Designing a minibinder against a Ppx/GppA phosphatase domain-containing protein

The binder covered a mostly helical surface of a Ppx/GppA phosphatase domain-containing protein, where hydrophobic side chains lay among charged residues and histidines. Structures and outcomes here were all computed, and none was measured.

Target sequence: MTSPTVALHIGSEQTEITVRQENGDVTQLRLTLGSQLTSLGYFRHSPPTPDEMENAIMAVEDEIMRVRHDIPTNAKLTSADNDIRALARLAGVAENEQMPLSVEAVERTFDRLALVINGHPASFEGIPDGNDFAATLLILREFMHHLQFGEVVVKGAKFVL

Starting binder, 63 residues: SLKELETFLRWKMQYPARIFIDEIVDSLGIDSNDDENRKIINELINELTSIVVDKIIKMIINQ

This is the structural model for those sequences.
């Protein structure tokens, strides 16, 4: 009997959550959050303004909390997203077939983004240019915080075989 | 700057404020997925955030 698992996919137009229960049952949840959807919906400037990010935080929290009771406690969080893998590299996780990205590392990266939003150059903070990256980071941060995941294990596509 | 500090505090406060409000709402059996209730919940989170941030900033200024 294995622990429940949750697979997270932050797409451009939607976020998909696949829940695999201990018994093997699979359900799929969809959120109206996405790197492009959220970016275009809330970020009018590049980088976003502090007020734009604050509004986006509220909206992302609100959407994630709608499904909080559908996510099993003590589940293992995984993702095969290339964008989340890139985030793990940015956060200093050693390149490997499975890359553990802690919620603490996500929060530190979000703090670096906060400096960019307040006027610091993105290149000095090592933050990729682009509001889609900011949206992906925001969605992951809120997902992990509100659903109490301390870590996401980022997997490459070939490890699903 | 003081504006940058306020931004940092507001972003950090949103998560605990939502947890606090959601615990109360859930304990009272209020449907948090109802559209009108969601609007009120979000207003409460904003007000709580503002009150806490204002008080913390006052403490920092008075050091």
């Amino acid at each position: 009997m294995t622990s429940p698992t949750v697979a997270l996919h932050i797409g451009s137009e939607q976020t998909e959550i696949t829940v695999r229960q201990e018994n093997g049952d699979v359900t799929q949840l969809r959120l109206t959050l996405g790197s492009q959807l959220t970016s275009l919906g809330y970020f009018r400037h590049s980088p976003p303004t502090p007020d734009e990010m604050e509004n986006a935080i509220m909206a992302v929290e609100d959407e994630i909390m709608r499904v909080r009771h559908d996510i099993p406690t003590n589940a293992k969080l995984t993702s095969a997203d290339n964008d989340i893998r890139a985030l793990a590299r940015l956060a200093g996780v050693a390149e490997n077939e499975q890359m553990p990205l802690s919620v603490e590392a996500v929060e530190r990266t979000f703090d670096r983004l906060a400096l960019v939003i307040n006027g610091h150059p993105a290149s000095f903070e090592g933050i990729p240019d682009g509001n889609d990256f900011a949206a992906t980071l925001l969605i992951l941060r809120e997902f992990m915080h509100h659903l109490q995941f301390g870590e996401v294990v980022v997997k490459g596509a070939k490890f699903v075989l | 700057s003081l504006k940058e500090l306020e931004t940092f505090l507001r972003w950090k406060m949103q998560y605990p404020a939502r947890i606090f409000i959601d615990e109360i709402v859930d304990s009272l059996g209020i449907d948090s997925n109802d559209d009108e209730n969601r609007k009120i919940i979000n207003e409460l989170i904003n007000e709580l955030t503002s009150i806490v941030v204002d008080k913390i900033i006052k403490m920092i200024i008075n050091q």

The binder's first helix made most of the contacts, and its second touched the target around M58 and D62. Each variant was built on the best design so far, the incumbent, and compared with it. Mutated positions always refer to the binder.

The first variant combined D to Q at position 26 with N to M at position 42, and came out behind in the prediction. In the first helix, D26 had formed a salt bridge with target R68, while in the second, N42 had rested against target M58. The variant could not be placed reliably, so its contacts were unknown and neither mutation could be singled out.

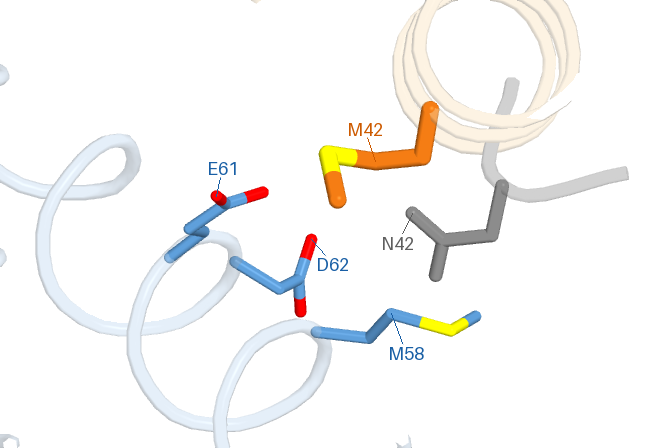
N to M at position 42 near target M58, E61 and D62, with the old side chain gray, the new one orange and target residues blue. Here and below, any dashes link polar atoms that lie close in one sampled model; a bond that most other predictions lack is treated as absent in the text.

K to I at position 12, paired with R to F at position 38, fell behind in the prediction. K12, in the first helix, had formed salt bridges with target E107 and D111, and R38, in the second, with target D62. Hydrophobic replacements cannot pair with these acids, a possible cost, although the model gave no dependable arrangement to inspect.

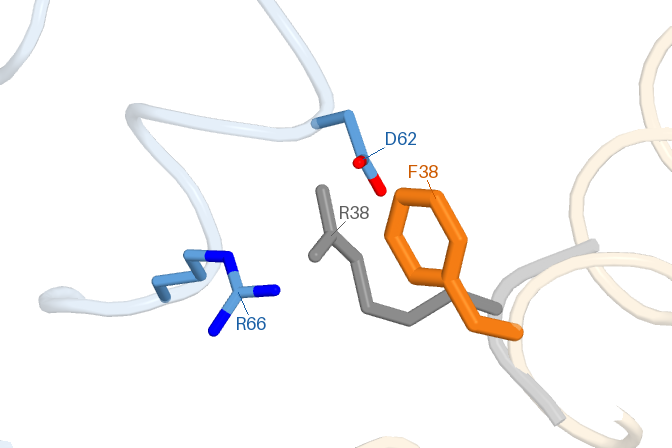
R to F at position 38, laid onto the earlier design's pose, near target D62 and R66.

With D to Y at position 22 and D to A at position 35, the design came out ahead in the prediction and became the incumbent. D22 had only grazed target M65, whereas the larger tyrosine lay against both M65 and R68. Position 35, in the second helix, made no lasting contact before or after. Binder S32 also gained a hydrogen bond to target R68, and binder N42 one to target D62. An aromatic ring suits methionine and arginine neighbours, but the two mutations were never tested separately.

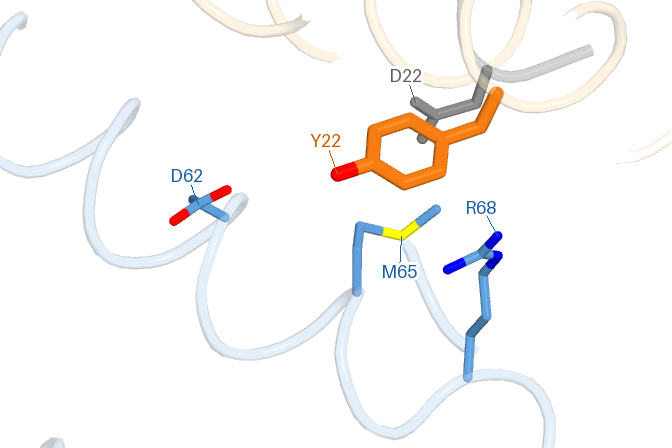
D to Y at position 22, with target D62, M65 and R68.

I to V at position 45 put the design ahead in the prediction and was carried forward. Both residues touched target M58 from the second helix, and binder R38 stopped leaning on target R66. Valine, one carbon smaller, may have fitted more comfortably, though the contacts did not explain the gain.

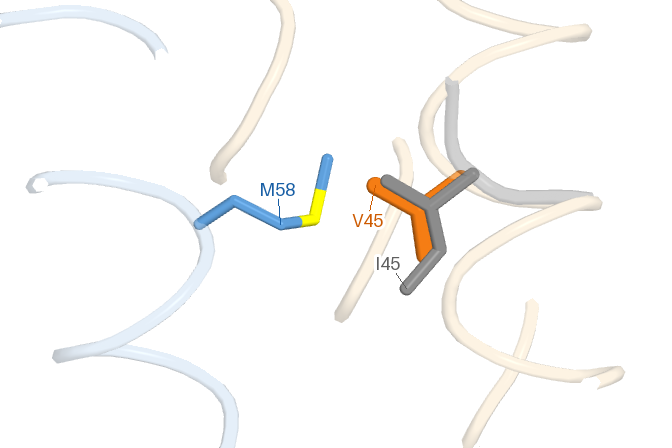
I to V at position 45, beside target M58.

Q to M at position 14 came out far ahead in the prediction, giving a new incumbent. From the first helix, glutamine had touched only target I57, but methionine reached E54, I57 and M58. Its flexible, nonpolar chain probably suited this largely hydrophobic patch better than an amide did. Hydrogen bonds also appeared from binder W11 to target E54 and from binder D26 to target H69.

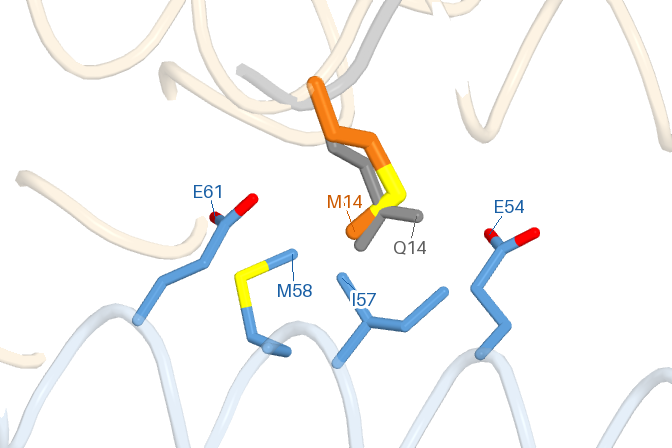
Q to M at position 14, with target E54, I57, M58 and E61.

R to Y at position 18 left the design far behind in the prediction. This first-helix arginine had lain along target E61, M65 and H146 and formed a salt bridge with E61. The variant had no trustworthy placement, but a rigid, neutral ring presumably could not replace both the reach and the charge.

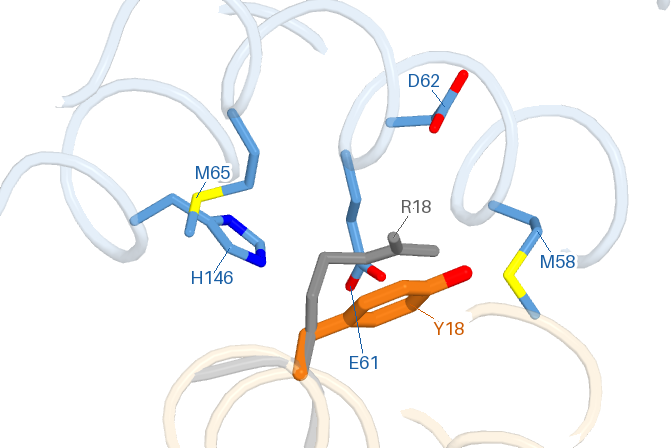
R to Y at position 18, laid onto the earlier design's pose, near target M58, E61, D62, M65 and H146.

After R to Q at position 38, the prediction placed the variant far behind. The salt bridge to target D62 gave way to a glancing contact, and binder W11 no longer rested on target E54. Binder R18 and N42 picked up interactions with D62, which apparently did not make up for the missing charge at position 38.

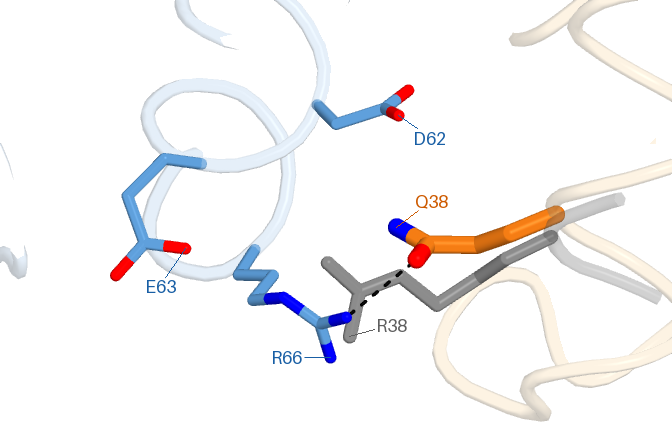
R to Q at position 38, with target D62, E63 and R66.

K to I at position 12, this time alone, came out far behind in the prediction. Isoleucine held no lasting target contact, so the salt bridges to E107 and D111 were gone. Binder W11 also lost its hydrogen bonds to target E54 and R141. The lysine's pairing with two acids seemed to outweigh any repulsion from nearby R141.

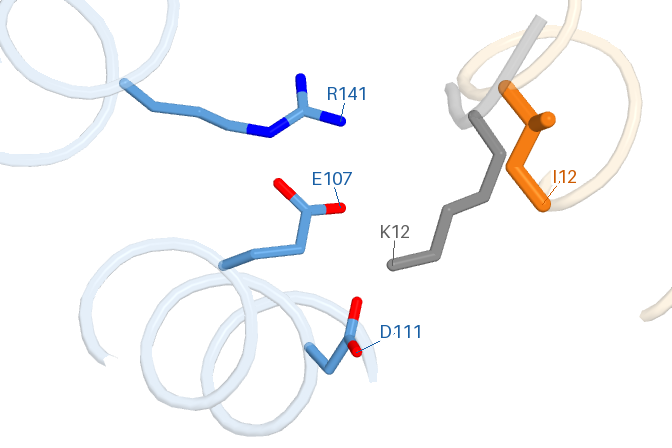
K to I at position 12, with target E107, D111 and R141.

The pair W to K at position 11 and Y to L at position 15 landed far behind in the prediction. In the first helix, W11 had nestled among target P50, M53, E54, I57, F110, A114 and I117, and Y15 had lain against target H145 and H146. Putting a charge in that mostly hydrophobic pocket was a plausible cause, but the variant's position was uncertain and the effects could not be separated.

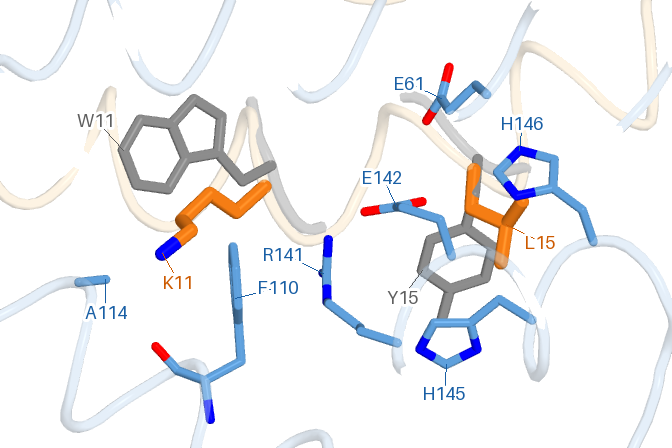
W to K at position 11 and Y to L at position 15, laid onto the earlier design's pose, near target E61, F110, A114, R141, E142, H145 and H146.

R to Y at position 10 came out behind in the prediction. Tyrosine still touched target E54 from the first helix, but could not keep the arginine's salt bridge. Binder W11 and M14 lost their contacts with E54 too, suggesting that the arginine helped hold this glutamate in place for its neighbours.

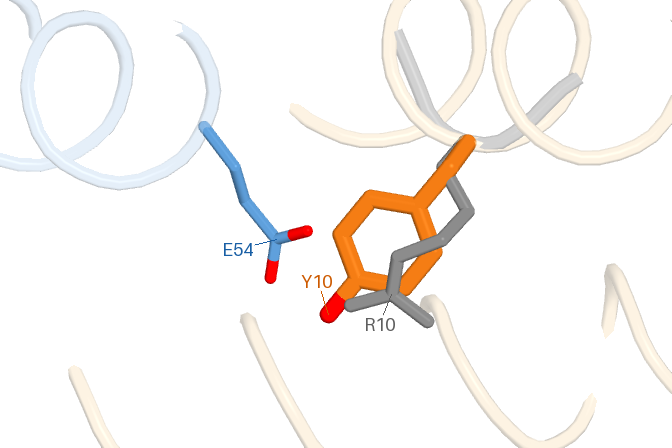
R to Y at position 10, beside target E54.

K to M at position 12 trailed far behind in the prediction. Methionine resembles lysine in shape but lacks its charge, and like isoleucine it kept no contact with target E107 or D111. New interactions from binder Y15 and R38 did not compensate. Both substitutions pointed to charge as what mattered here.

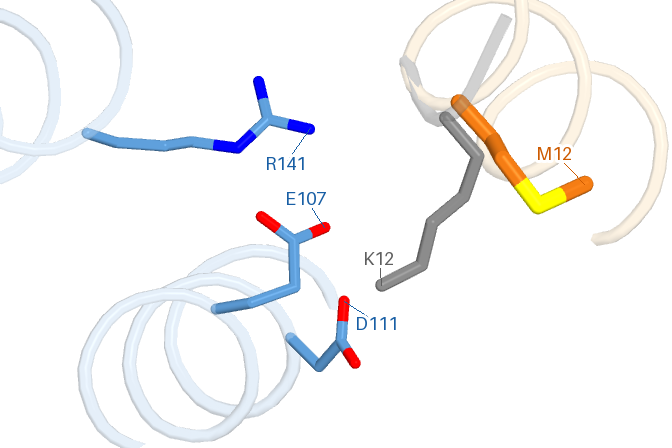
K to M at position 12, with target E107, D111 and R141.

D to E at position 26, together with S to A at position 32, came out about level in the prediction, and the incumbent stayed. Glutamate kept the salt bridge to target R68 and the hydrogen bond to H69, and also rested against H69. In the binder's loop, alanine gave up the serine's hydrogen bond to R68, with no clear net cost to the pair.

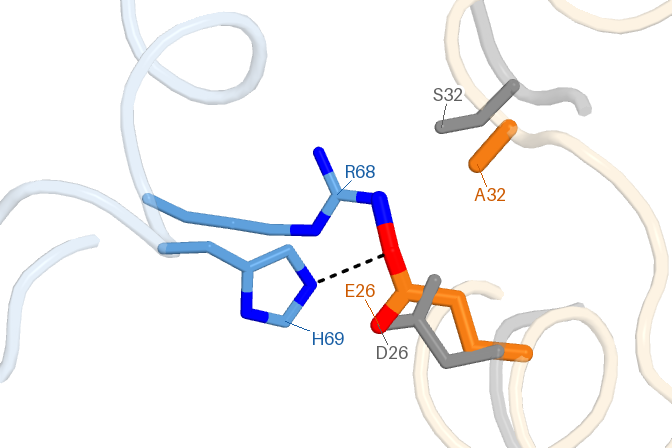
D to E at position 26 and S to A at position 32, with target R68 and H69.

V to I at position 45, restoring the original residue, dropped behind in the prediction. Contact with target M58 remained, but binder I19 lost target H146 and binder D26 lost its hydrogen bond to target H69. The extra bulk may have nudged the binder, in keeping with the earlier preference for valine.

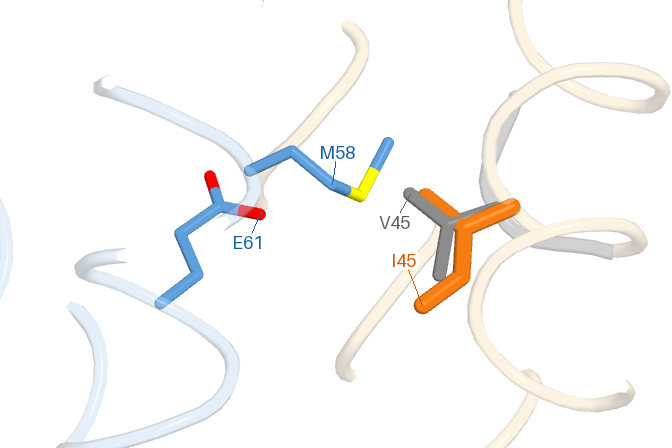
V to I at position 45, with target M58 and E61.

On its own, D to E at position 26 ran about even in the prediction and was not kept. The longer acid again engaged target R68 and H69, while binder S32 lost its hydrogen bond to R68. Either acid appeared to serve.

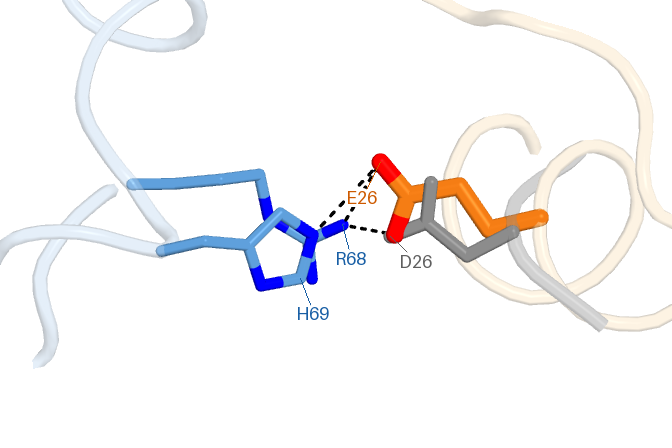
D to E at position 26, with target R68 and H69.

Y to H at position 15 was neither clearly ahead nor behind in the prediction, leaving the incumbent in place. Histidine kept the contacts with target H145 and H146, and its backbone made a hydrogen bond to target E61. A smaller aromatic ring seemed sufficient.

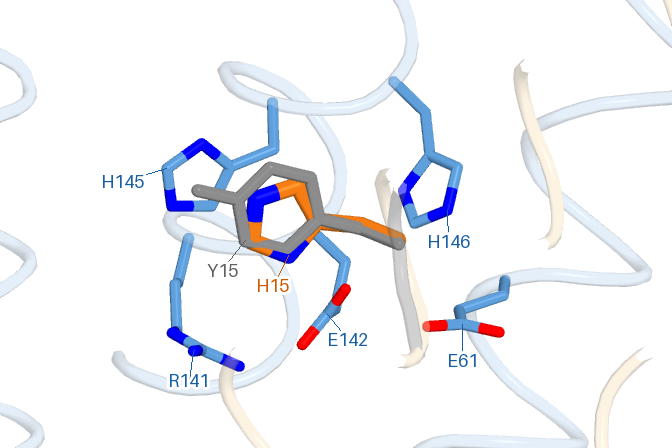
Y to H at position 15, with target E61, R141, E142, H145 and H146.

Combining R to E at position 38 with V to I at position 45 came out far behind in the prediction. The reversed charge traded the salt bridge with target D62 for one with target R66, and isoleucine still touched target M58. Binder W11, I19 and Y22 each lost a contact. Removing the arginine and restoring the isoleucine had each been unfavorable alone, so both may have contributed.

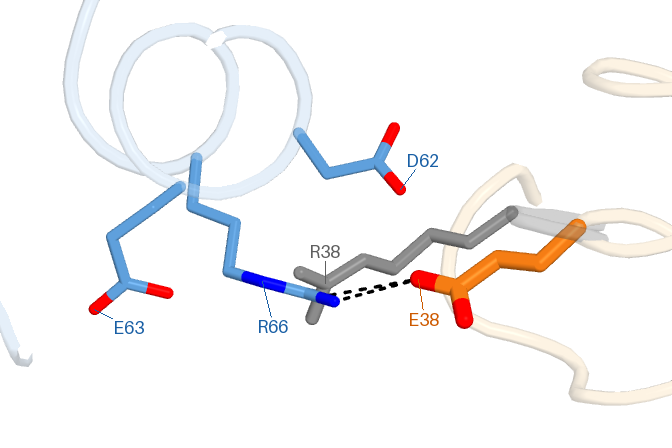
R to E at position 38, with target D62, E63 and R66.

The best design carried Q to M at position 14, D to Y at position 22, D to A at position 35 and I to V at position 45. It came out far ahead of the start in the prediction, with a confidently modelled interface.

Final binder: SLKELETFLRWKMMYPARIFIYEIVDSLGIDSNDAENRKIINELVNELTSIVVDKIIKMIINQ

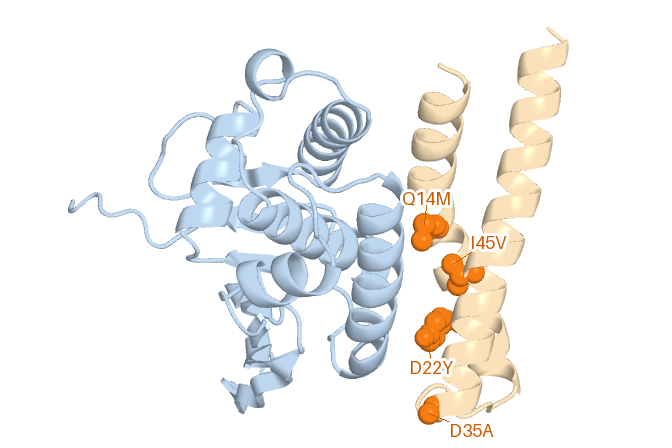
The whole final complex, with the target pale blue, the binder pale orange and side chains that differ from the start as orange spheres.

The predictions favored a hydrophobic centre, with binder M14 over target I57 and M58, and valine rather than isoleucine at position 45. W11 filled the pocket around target F110, though it was never mutated alone. Position 15 accepted tyrosine or histidine against target H145 and H146. Y22 covered target M65 and R68, with its benefit seen only alongside A35.

Around that centre, the predictions favored complementary charges: binder R10 to target E54, K12 to E107 and D111, R18 to E61, and R38 to D62, with either acid at position 26 facing R68. The main thing to avoid was replacing those four basic residues with uncharged ones, since every such variant came out behind in the prediction, even when new contacts formed elsewhere.